# Side-chain replacements in a nanobody against a Sporocytophaga lipoprotein

Target, a putative Sporocytophaga lipoprotein (possibly one domain): MACSKPEKKELSISDFETKIKSDMDYYSMVETFGKPSKDIGRGIHIYVYELKDSTKMLVGFTDKVLYAKQINRKEEIVKDLLVGN

Starting nanobody, numbered sequentially rather than by an antibody scheme: QVQLQESGGGLVQAGGSLRLSCAASGRTISTYIVGWFRQAPGKEREFVAAVNPSGGRTYNADSVKGRFTISRDNAKNTVSLQMNSLKPEDTAVYYCAAFGSTVSYKADKEYWGQGTQVTVSS

Folding the sequences together gives this model.
């Protein structure tokens, strides 16, 4: 995209809780949440989003969203979205 | 620390069935998302199916929906892929992989098996 999308406003856990869906493709994710700050995956994508409360959202992704997890500064998982039984 | 071993591949006629198994050792994979991927010669590796830690949620690529079923047995530390109505296009090396731990930030770790060959003859 020649035009950069404006740097995303501060993201909160509520933004992900209300908007993330397992059927999102990458373009839908960027449109909704902005570009992730980095991708730490090697075989699949693991997109990292910085949240305004200083936590991070990790999004595991292939051609679909496999998981979305909030981790705290101690690197503990504090919330797990898209969890099945 | 996790070793994954696929089994159950082989030669099968179109329309037939196979069941692949992925056995984990070293550590339990009960806290990981586990997936199956496949790669045919000259093509990129593609996602086939995945299952969440509890087994209650599964994900299938569109190309295999209705034909393949992923499941897991955490007591046996295994994940299986039931493949029905096989087509020649399903011919590939199938890999299992574990990722996305629900317990640890080391969720950026991904573990991959060495693959098992599936060949579907017309």
């Amino acid at each position: 995209m020649a035009c950069s999308k404006p740097e995303k406003k501060e993201l909160s856990i509520s933004d992900f809780e209300t908007k993330i869906k397992s059927d999102m493709d990458y373009y839908s994710m960027v449109e909704t949440f902005g570009k992730p700050s980095k991708d730490i995956g090697r075989g699949i994508h693991i997109y990292v989003y910085e949240l305004k409360d200083s936590t991070k959202m990790l999004v595991g992704f292939t051609d679909k969203v496999l998981y979305a997890k909030q981790i705290n500064r101690k690197e503990e998982i504090v919330k797990d979205l898209l969890v099945g039984n | 620390q996790v070793q994954l071993q696929e089994s159950g591949g082989g030669l099968v006629q179109a329309g037939g069935s196979l069941r692949l198994s992925c056995a984990a050792s070293g550590r339990t994979i009960s806290t990981y998302i586990v997936g199956w991927f496949r790669q045919a010669p000259g093509k990129e590796r593609e996602f086939v199916a995945a299952v969440n830690p509890s087994g209650g949620r599964t994900y299938n690529a569109d190309s295999v929906k209705g034909r393949f079923t992923i499941s897991r047995d955490n007591a046996k530390n295994t994940v299986s892929l039931q493949m029905n109505s096989l087509k020649p296009e399903d011919t590939a090396v199938y890999y299992c992989a574990a990722f996305g731990s629900t317990v640890s930030y080391k969720a950026d770790k991904e573990y991959w098996g060495q693959g098992t060959q599936v060949t579907v003859s017309s």

All structures and binding changes here are computed predictions, unconfirmed by measurement.

## Candidate 1

In which direction do G100→F and E110→W, in CDR3, push predicted binding?

Result: Downward. The starting design remains the reference.

G100 hydrogen-bonds through its backbone to target K69, and E110 to the backbone of target G43 and I44. With the bulky replacements, no reliable complex emerges, so crowding is only a guess.

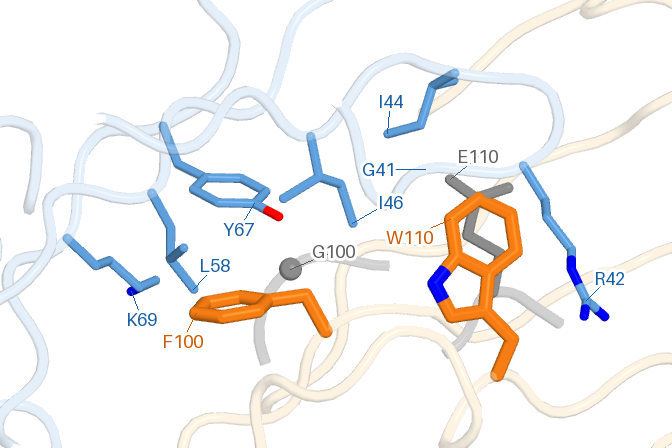
G100→F and E110→W near target I44 and K69, with old side chains gray, new ones orange and target residues blue. Throughout, dashed lines are the polar contacts of just the one model drawn; only those that persist from model to model count as bonds in the text.

## Candidate 2

Is the variant with I33→F in CDR1 and Y59→K in CDR2 predicted to be affinity-enhancing, affinity-reducing or neutral?

Result: Strongly affinity-enhancing. It becomes the reference.

I33 touches target Y67, whereas F33 covers L66 too, plausibly burying more hydrophobic surface. Position 59 trades tyrosine's contact and backbone bond with target L66 for lysine's hydrogen bonds to S22. Either replacement could drive the gain.

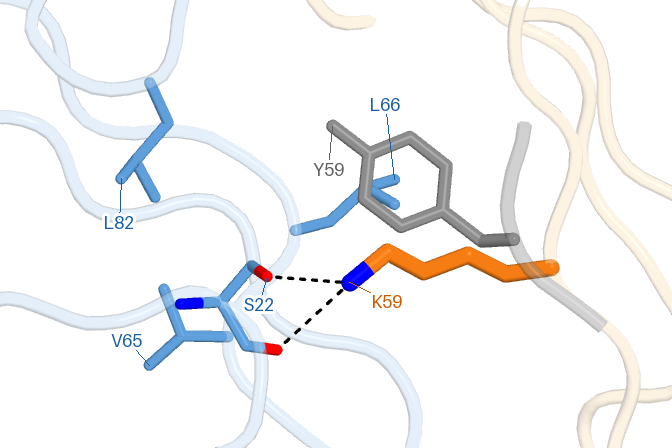
Y59→K near target S22 and L66.

## Candidate 3

What do F33→M and CDR2's S54→D do to predicted affinity?

Result: They lower it sharply. The reference stands.

Flexible methionine keeps target L66 but loses Y67, suggesting that the ring matters. Position 54 has no stable target contact before or after, though the added charge could contribute.

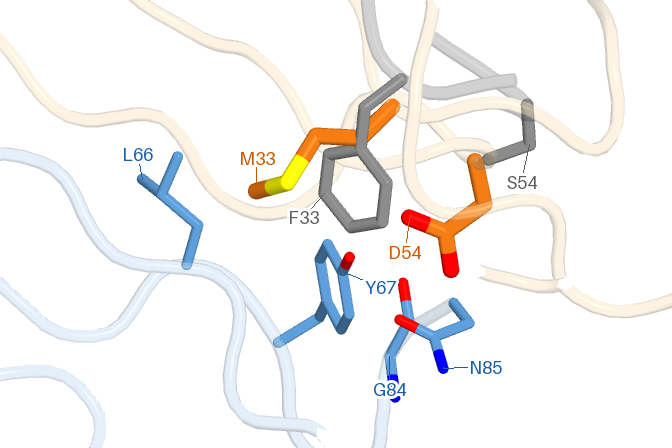
F33→M and S54→D near target L66, Y67 and N85.

## Candidate 4

Which way do F33→I, K59→Y and CDR3's Y105→F push predicted binding?

Result: Steeply downward. The reference stays.

The reversions cost position 33 its contact with target L66 and position 59 its bonds to S22. F105 keeps the backbone pairing with target E75 and reaches L58 but, lacking a hydroxyl, no longer hydrogen-bonds to E76.

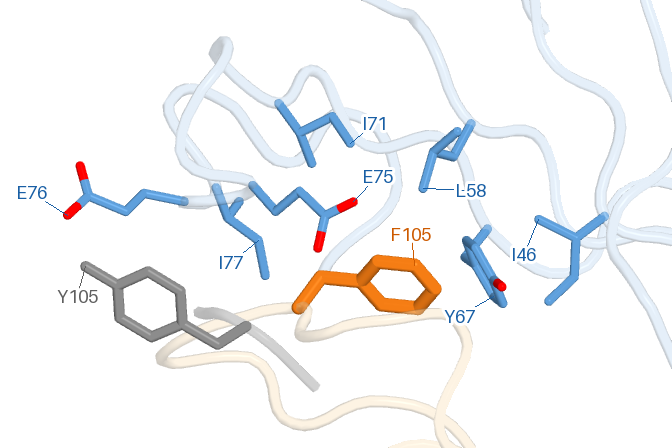
Y105→F near target L58, E75 and E76.

## Candidate 5

How should the variant with CDR2's R57→K and Y105→R be classified for predicted affinity?

Result: Affinity-enhancing. It is the new reference.

K57 rests against target G84 and N85, giving up arginine's bond to the G84 backbone. R105 keeps the pairing with target E75 and swaps the E76 bond for one to the K74 backbone. Positive charge may suit this glutamate-bearing loop, although no salt bridge appears.

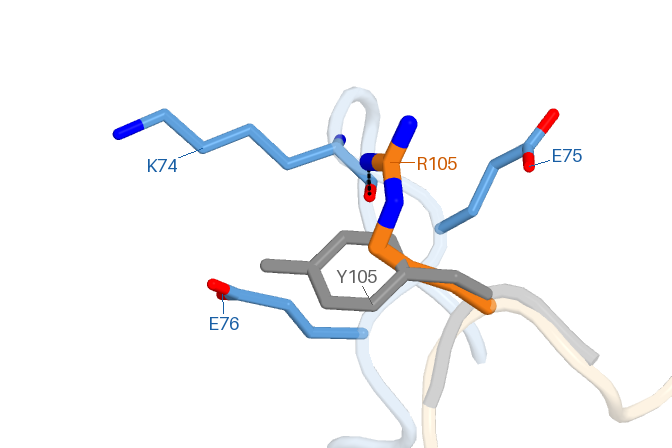
Y105→R near target K74, E75 and E76.

## Candidate 6

What do F33→W, CDR2's N52→L and CDR3's A107→Y do to predicted affinity?

Result: They lower it greatly. None is kept.

W33 loses target Y67, while L52 settles against N85, which asparagine only grazes. Y107 leaves alanine's spot on target I77 for I46 and L58 and pairs with the E75 backbone. Binder S104 loses its contacts with target E76 and I77, suggesting that the larger residue displaces CDR3.

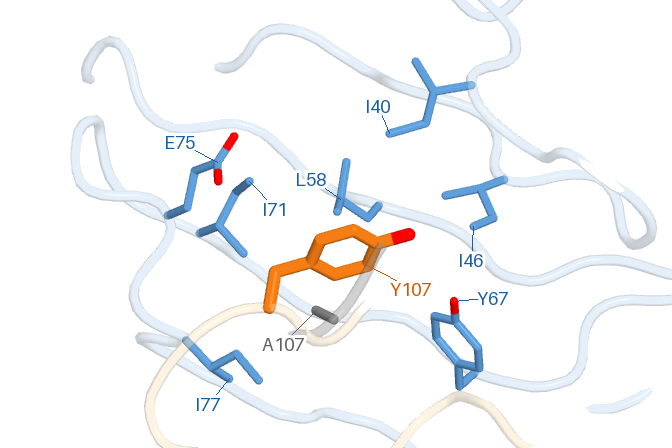
A107→Y near target I46, L58 and I77.

## Candidate 7

In which direction do F99→V, S104→H and A107→F, all in CDR3, move predicted binding?

Result: Far downward. The reference holds.

Shorter V99 retains target I44 but loses L66. H104 gives up serine's contact with target E76 and bond to the I77 backbone. F107 behaves like Y107, and binder R105 switches its backbone pairing from target E75 to I77, again suggesting a displaced loop.

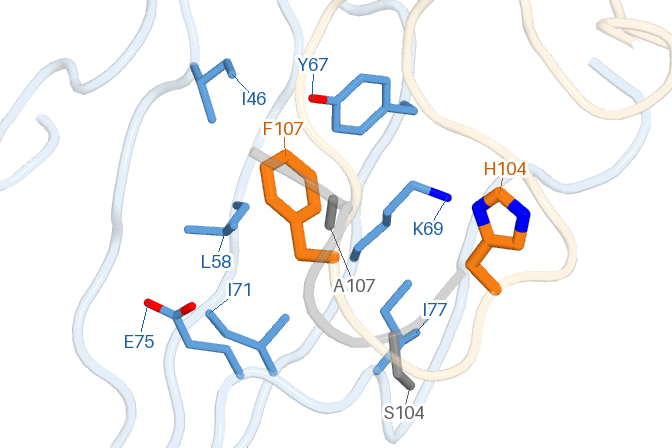
S104→H and A107→F near target L58, E75 and I77.

## Candidate 8

Is the N52→Y, R105→Y, E110→Q variant expected to be affinity-enhancing, affinity-reducing or neutral?

Result: Affinity-enhancing. It takes over as the reference.

Y52 reaches target L66, and the restored Y105 regains its bond to E76. Uncharged Q110 keeps glutamate's bonds to the target R42 and I44 backbone, though not G43; an amide may be cheaper to bury here. Binder F99 also extends to target T62 and Y67. No single replacement can be credited.

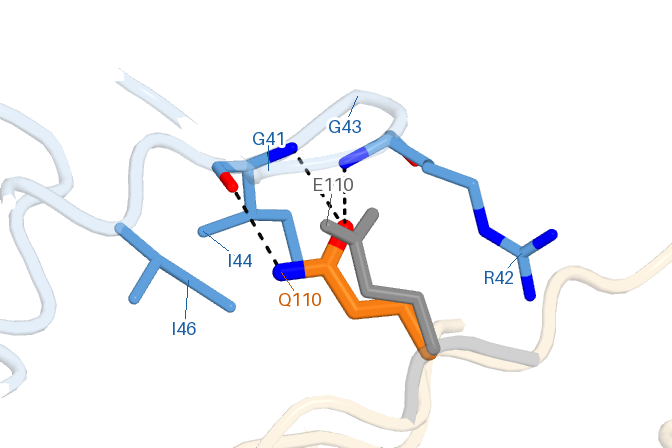
E110→Q near target R42, G43 and I44.

## Candidate 9

What do CDR2's P53→Y and CDR3's D108→E do to predicted affinity?

Result: They lower it substantially. The reference is unchanged.

P53 has no lasting target contact, and D108 lies near the similarly charged target E75. Y53 now hydrogen-bonds to target D80, and E108 to Y67. Those gains do not explain the drop, but binder F47, F99 and S104 lose contacts, perhaps because the loops rearrange.

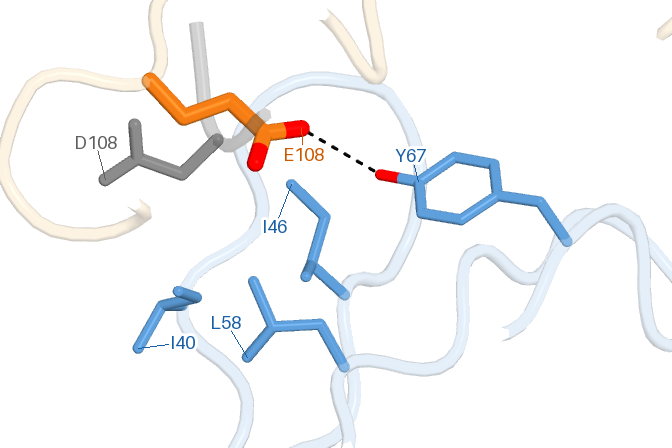
D108→E near target I46 and Y67.

## Candidate 10

Which way do F33→W and F99→M push predicted binding?

Result: Sharply downward. The reference remains.

Both phenylalanines lie against target L66 and Y67, with F99 also covering I44 and T62. The variant yields no dependable binding geometry, possibly because this shared hydrophobic patch needs their particular shape.

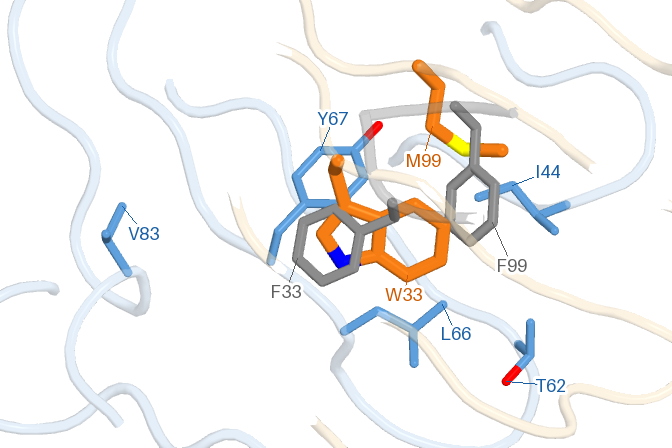
F33→W and F99→M near target I44, L66 and Y67.

## Candidate 11

How does the F99→M, Y105→H, Q110→I variant classify for predicted affinity?

Result: Strongly affinity-reducing. It is set aside.

M99 keeps only target I44, and H105 merely brushes E75. I110 touches target I44 and I46, but its hydrocarbon side chain cannot reproduce glutamine's hydrogen bonds. All these losses probably contribute.

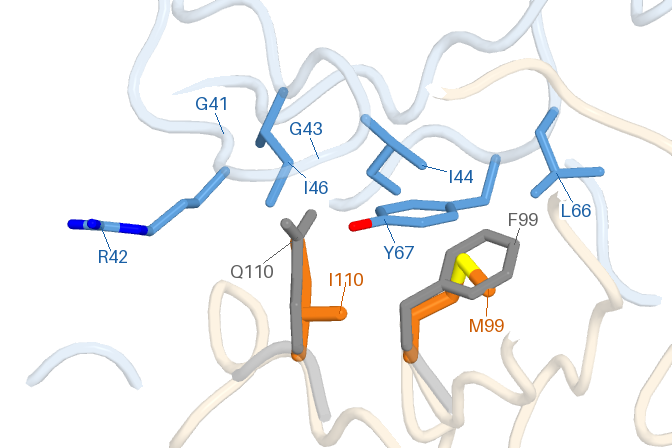
F99→M and Q110→I near target I44, I46 and L66.

## Candidate 12

What do F99→Y and Y105→N do to predicted affinity?

Result: They lower it markedly. The reference stays.

Y99 retains target I44, L66 and Y67 but loses T62; its hydroxyl may fit poorly. N105 preserves the backbone pairing with target E75 but loses tyrosine's other contacts with E75 and E76, so pairing alone seems insufficient.

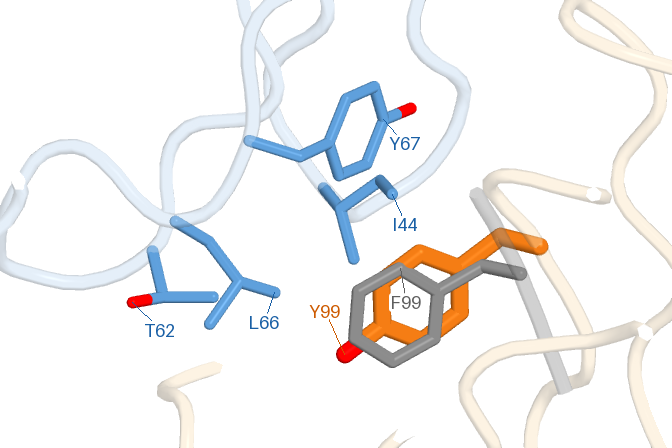
F99→Y near target I44, T62, L66 and Y67.

## Candidate 13

In which direction do G100→W and CDR3's T102→K push predicted binding?

Result: Far downward. Neither is carried forward.

In the reference, G100 bonds to target K69, which T102 skims. The variant has no trustworthy placement. Tryptophan may not fit, or lysine may repel target K69.

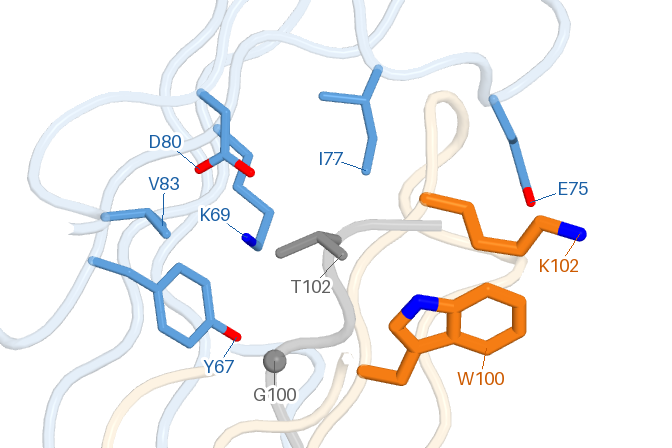
G100→W and T102→K, laid onto the reference pose, near target Y67 and K69.

## Candidate 14

Is the variant with CDR3's A97→R and G100→F predicted to be affinity-enhancing, affinity-reducing or neutral?

Result: Strongly affinity-reducing. The reference stands.

A97 grazes hydrophobic target I44, an unpromising neighbor for a long, charged side chain. Again a ring replaces G100, beside target K69, and no convincing complex forms, which casts suspicion on bulk there.

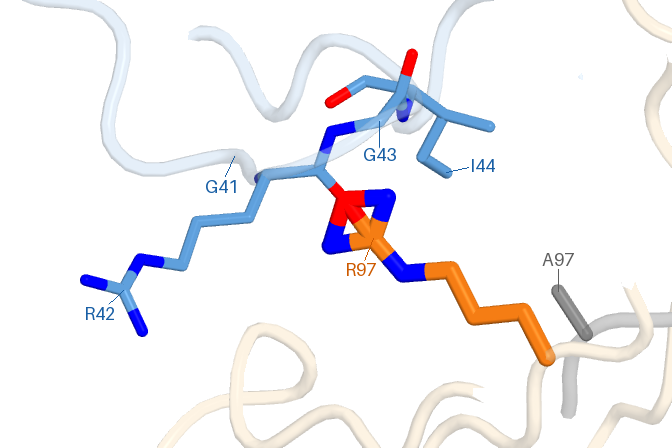
A97→R near target R42 and I44.

## Candidate 15

What do K59→H and Q110→Y do to predicted affinity?

Result: Nothing meaningful; it holds about steady. The reference is retained.

K59 now only skims target S22 and L66, whereas H59 hydrogen-bonds to D63 and touches K64. Y110 spreads along the target loop from I40 toward I46, trading glutamine's bonds for one to the I40 backbone. Lost contacts at binder Y52, F99 and G100 may offset these gains.

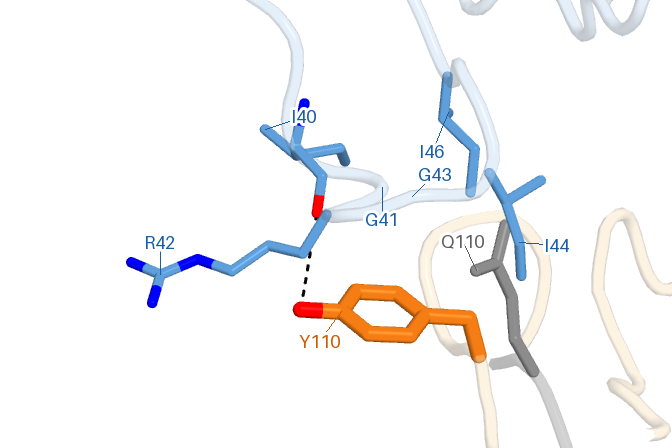
Q110→Y near target I40, R42 and I44.

## Candidate 16

Which way do S104→G and Q110→F move predicted binding?

Result: Steeply downward. The reference holds.

G104 bonds to the target I77 backbone but loses serine's contact with E76. F110 lies against target R42 and I44 without hydrogen bonding, having no polar group. Binder Y105 also loses its pairing with target E75, perhaps because glycine loosens the loop.

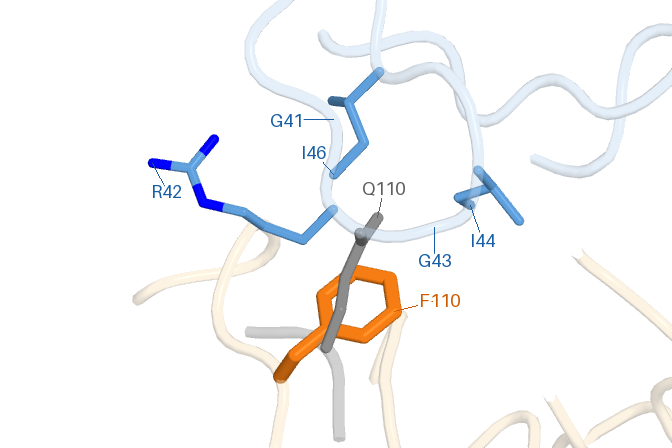
Q110→F near target R42 and I44.

## Candidate 17

How should the G100→Q, Y105→L variant be classified for predicted affinity?

Result: Strongly affinity-reducing. The reference stays.

Q100 loses glycine's bond to target K69. L105 touches target L58 and E75 but forfeits tyrosine's hydrogen bonds. The binder shifts, pulling its Y52 and F99 off target L66, which suggests that the replaced residues help position it.

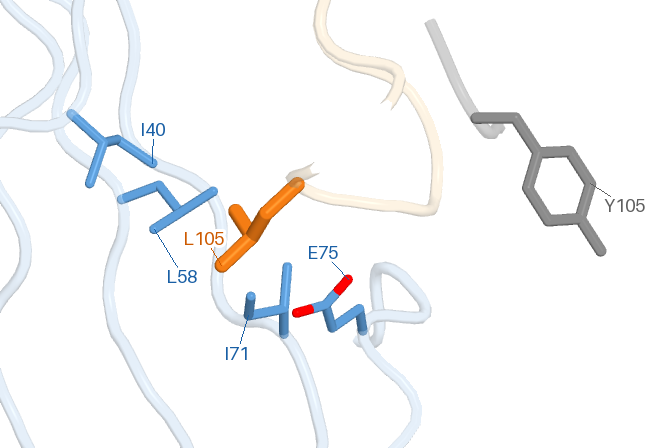
Y105→L near target L58 and E75, with the reference laid onto the new pose.

## What the predictions favor

Candidate 8 is the best overall, with a confidently modelled interface and far better predicted binding than the start. It carries I33→F, N52→Y, R57→K, Y59→K and E110→Q.

Final sequence: QVQLQESGGGLVQAGGSLRLSCAASGRTISTYFVGWFRQAPGKEREFVAAVYPSGGKTKNADSVKGRFTISRDNAKNTVSLQMNSLKPEDTAVYYCAAFGSTVSYKADKQYWGQGTQVTVSS

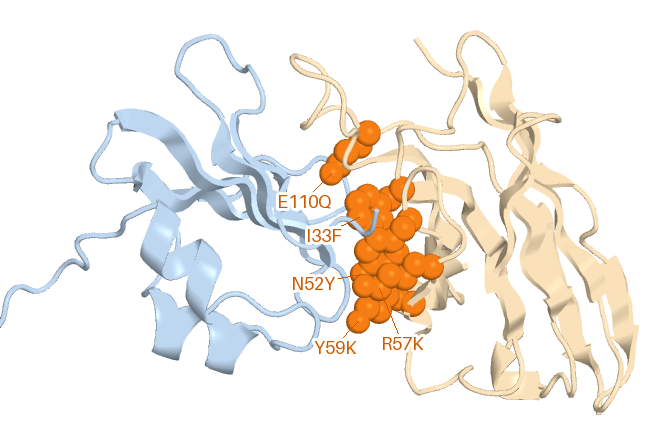
The final complex, with the target pale blue, the binder pale orange and side chains that differ from the start as orange spheres.

Because replacements always come in groups, these preferences are inferences. The predictions favor aromatic cover over target I44, T62, L66 and Y67, supplied by binder F33, Y52 and F99 with framework F37, F47 and W112 alongside. Phenylalanine fares best at 33 and 99.

At the target's R42–I44 loop, binder position 110 appears to need a side chain that can hydrogen-bond to backbone, such as glutamine or perhaps tyrosine. Target K74–I77 favors backbone pairing plus a long side chain with a polar tip at binder 105, tyrosine or arginine, flanked by small S104 and A107. Lysines at binder 57 and 59 accompany gains but hold no firm contact in the final model.

The predictions argue against replacing binder G100 beside target K69, putting rings at 107, or using purely hydrophobic side chains at 105 and 110. They also disfavor gaining new contacts at the cost of CDR3's existing ones.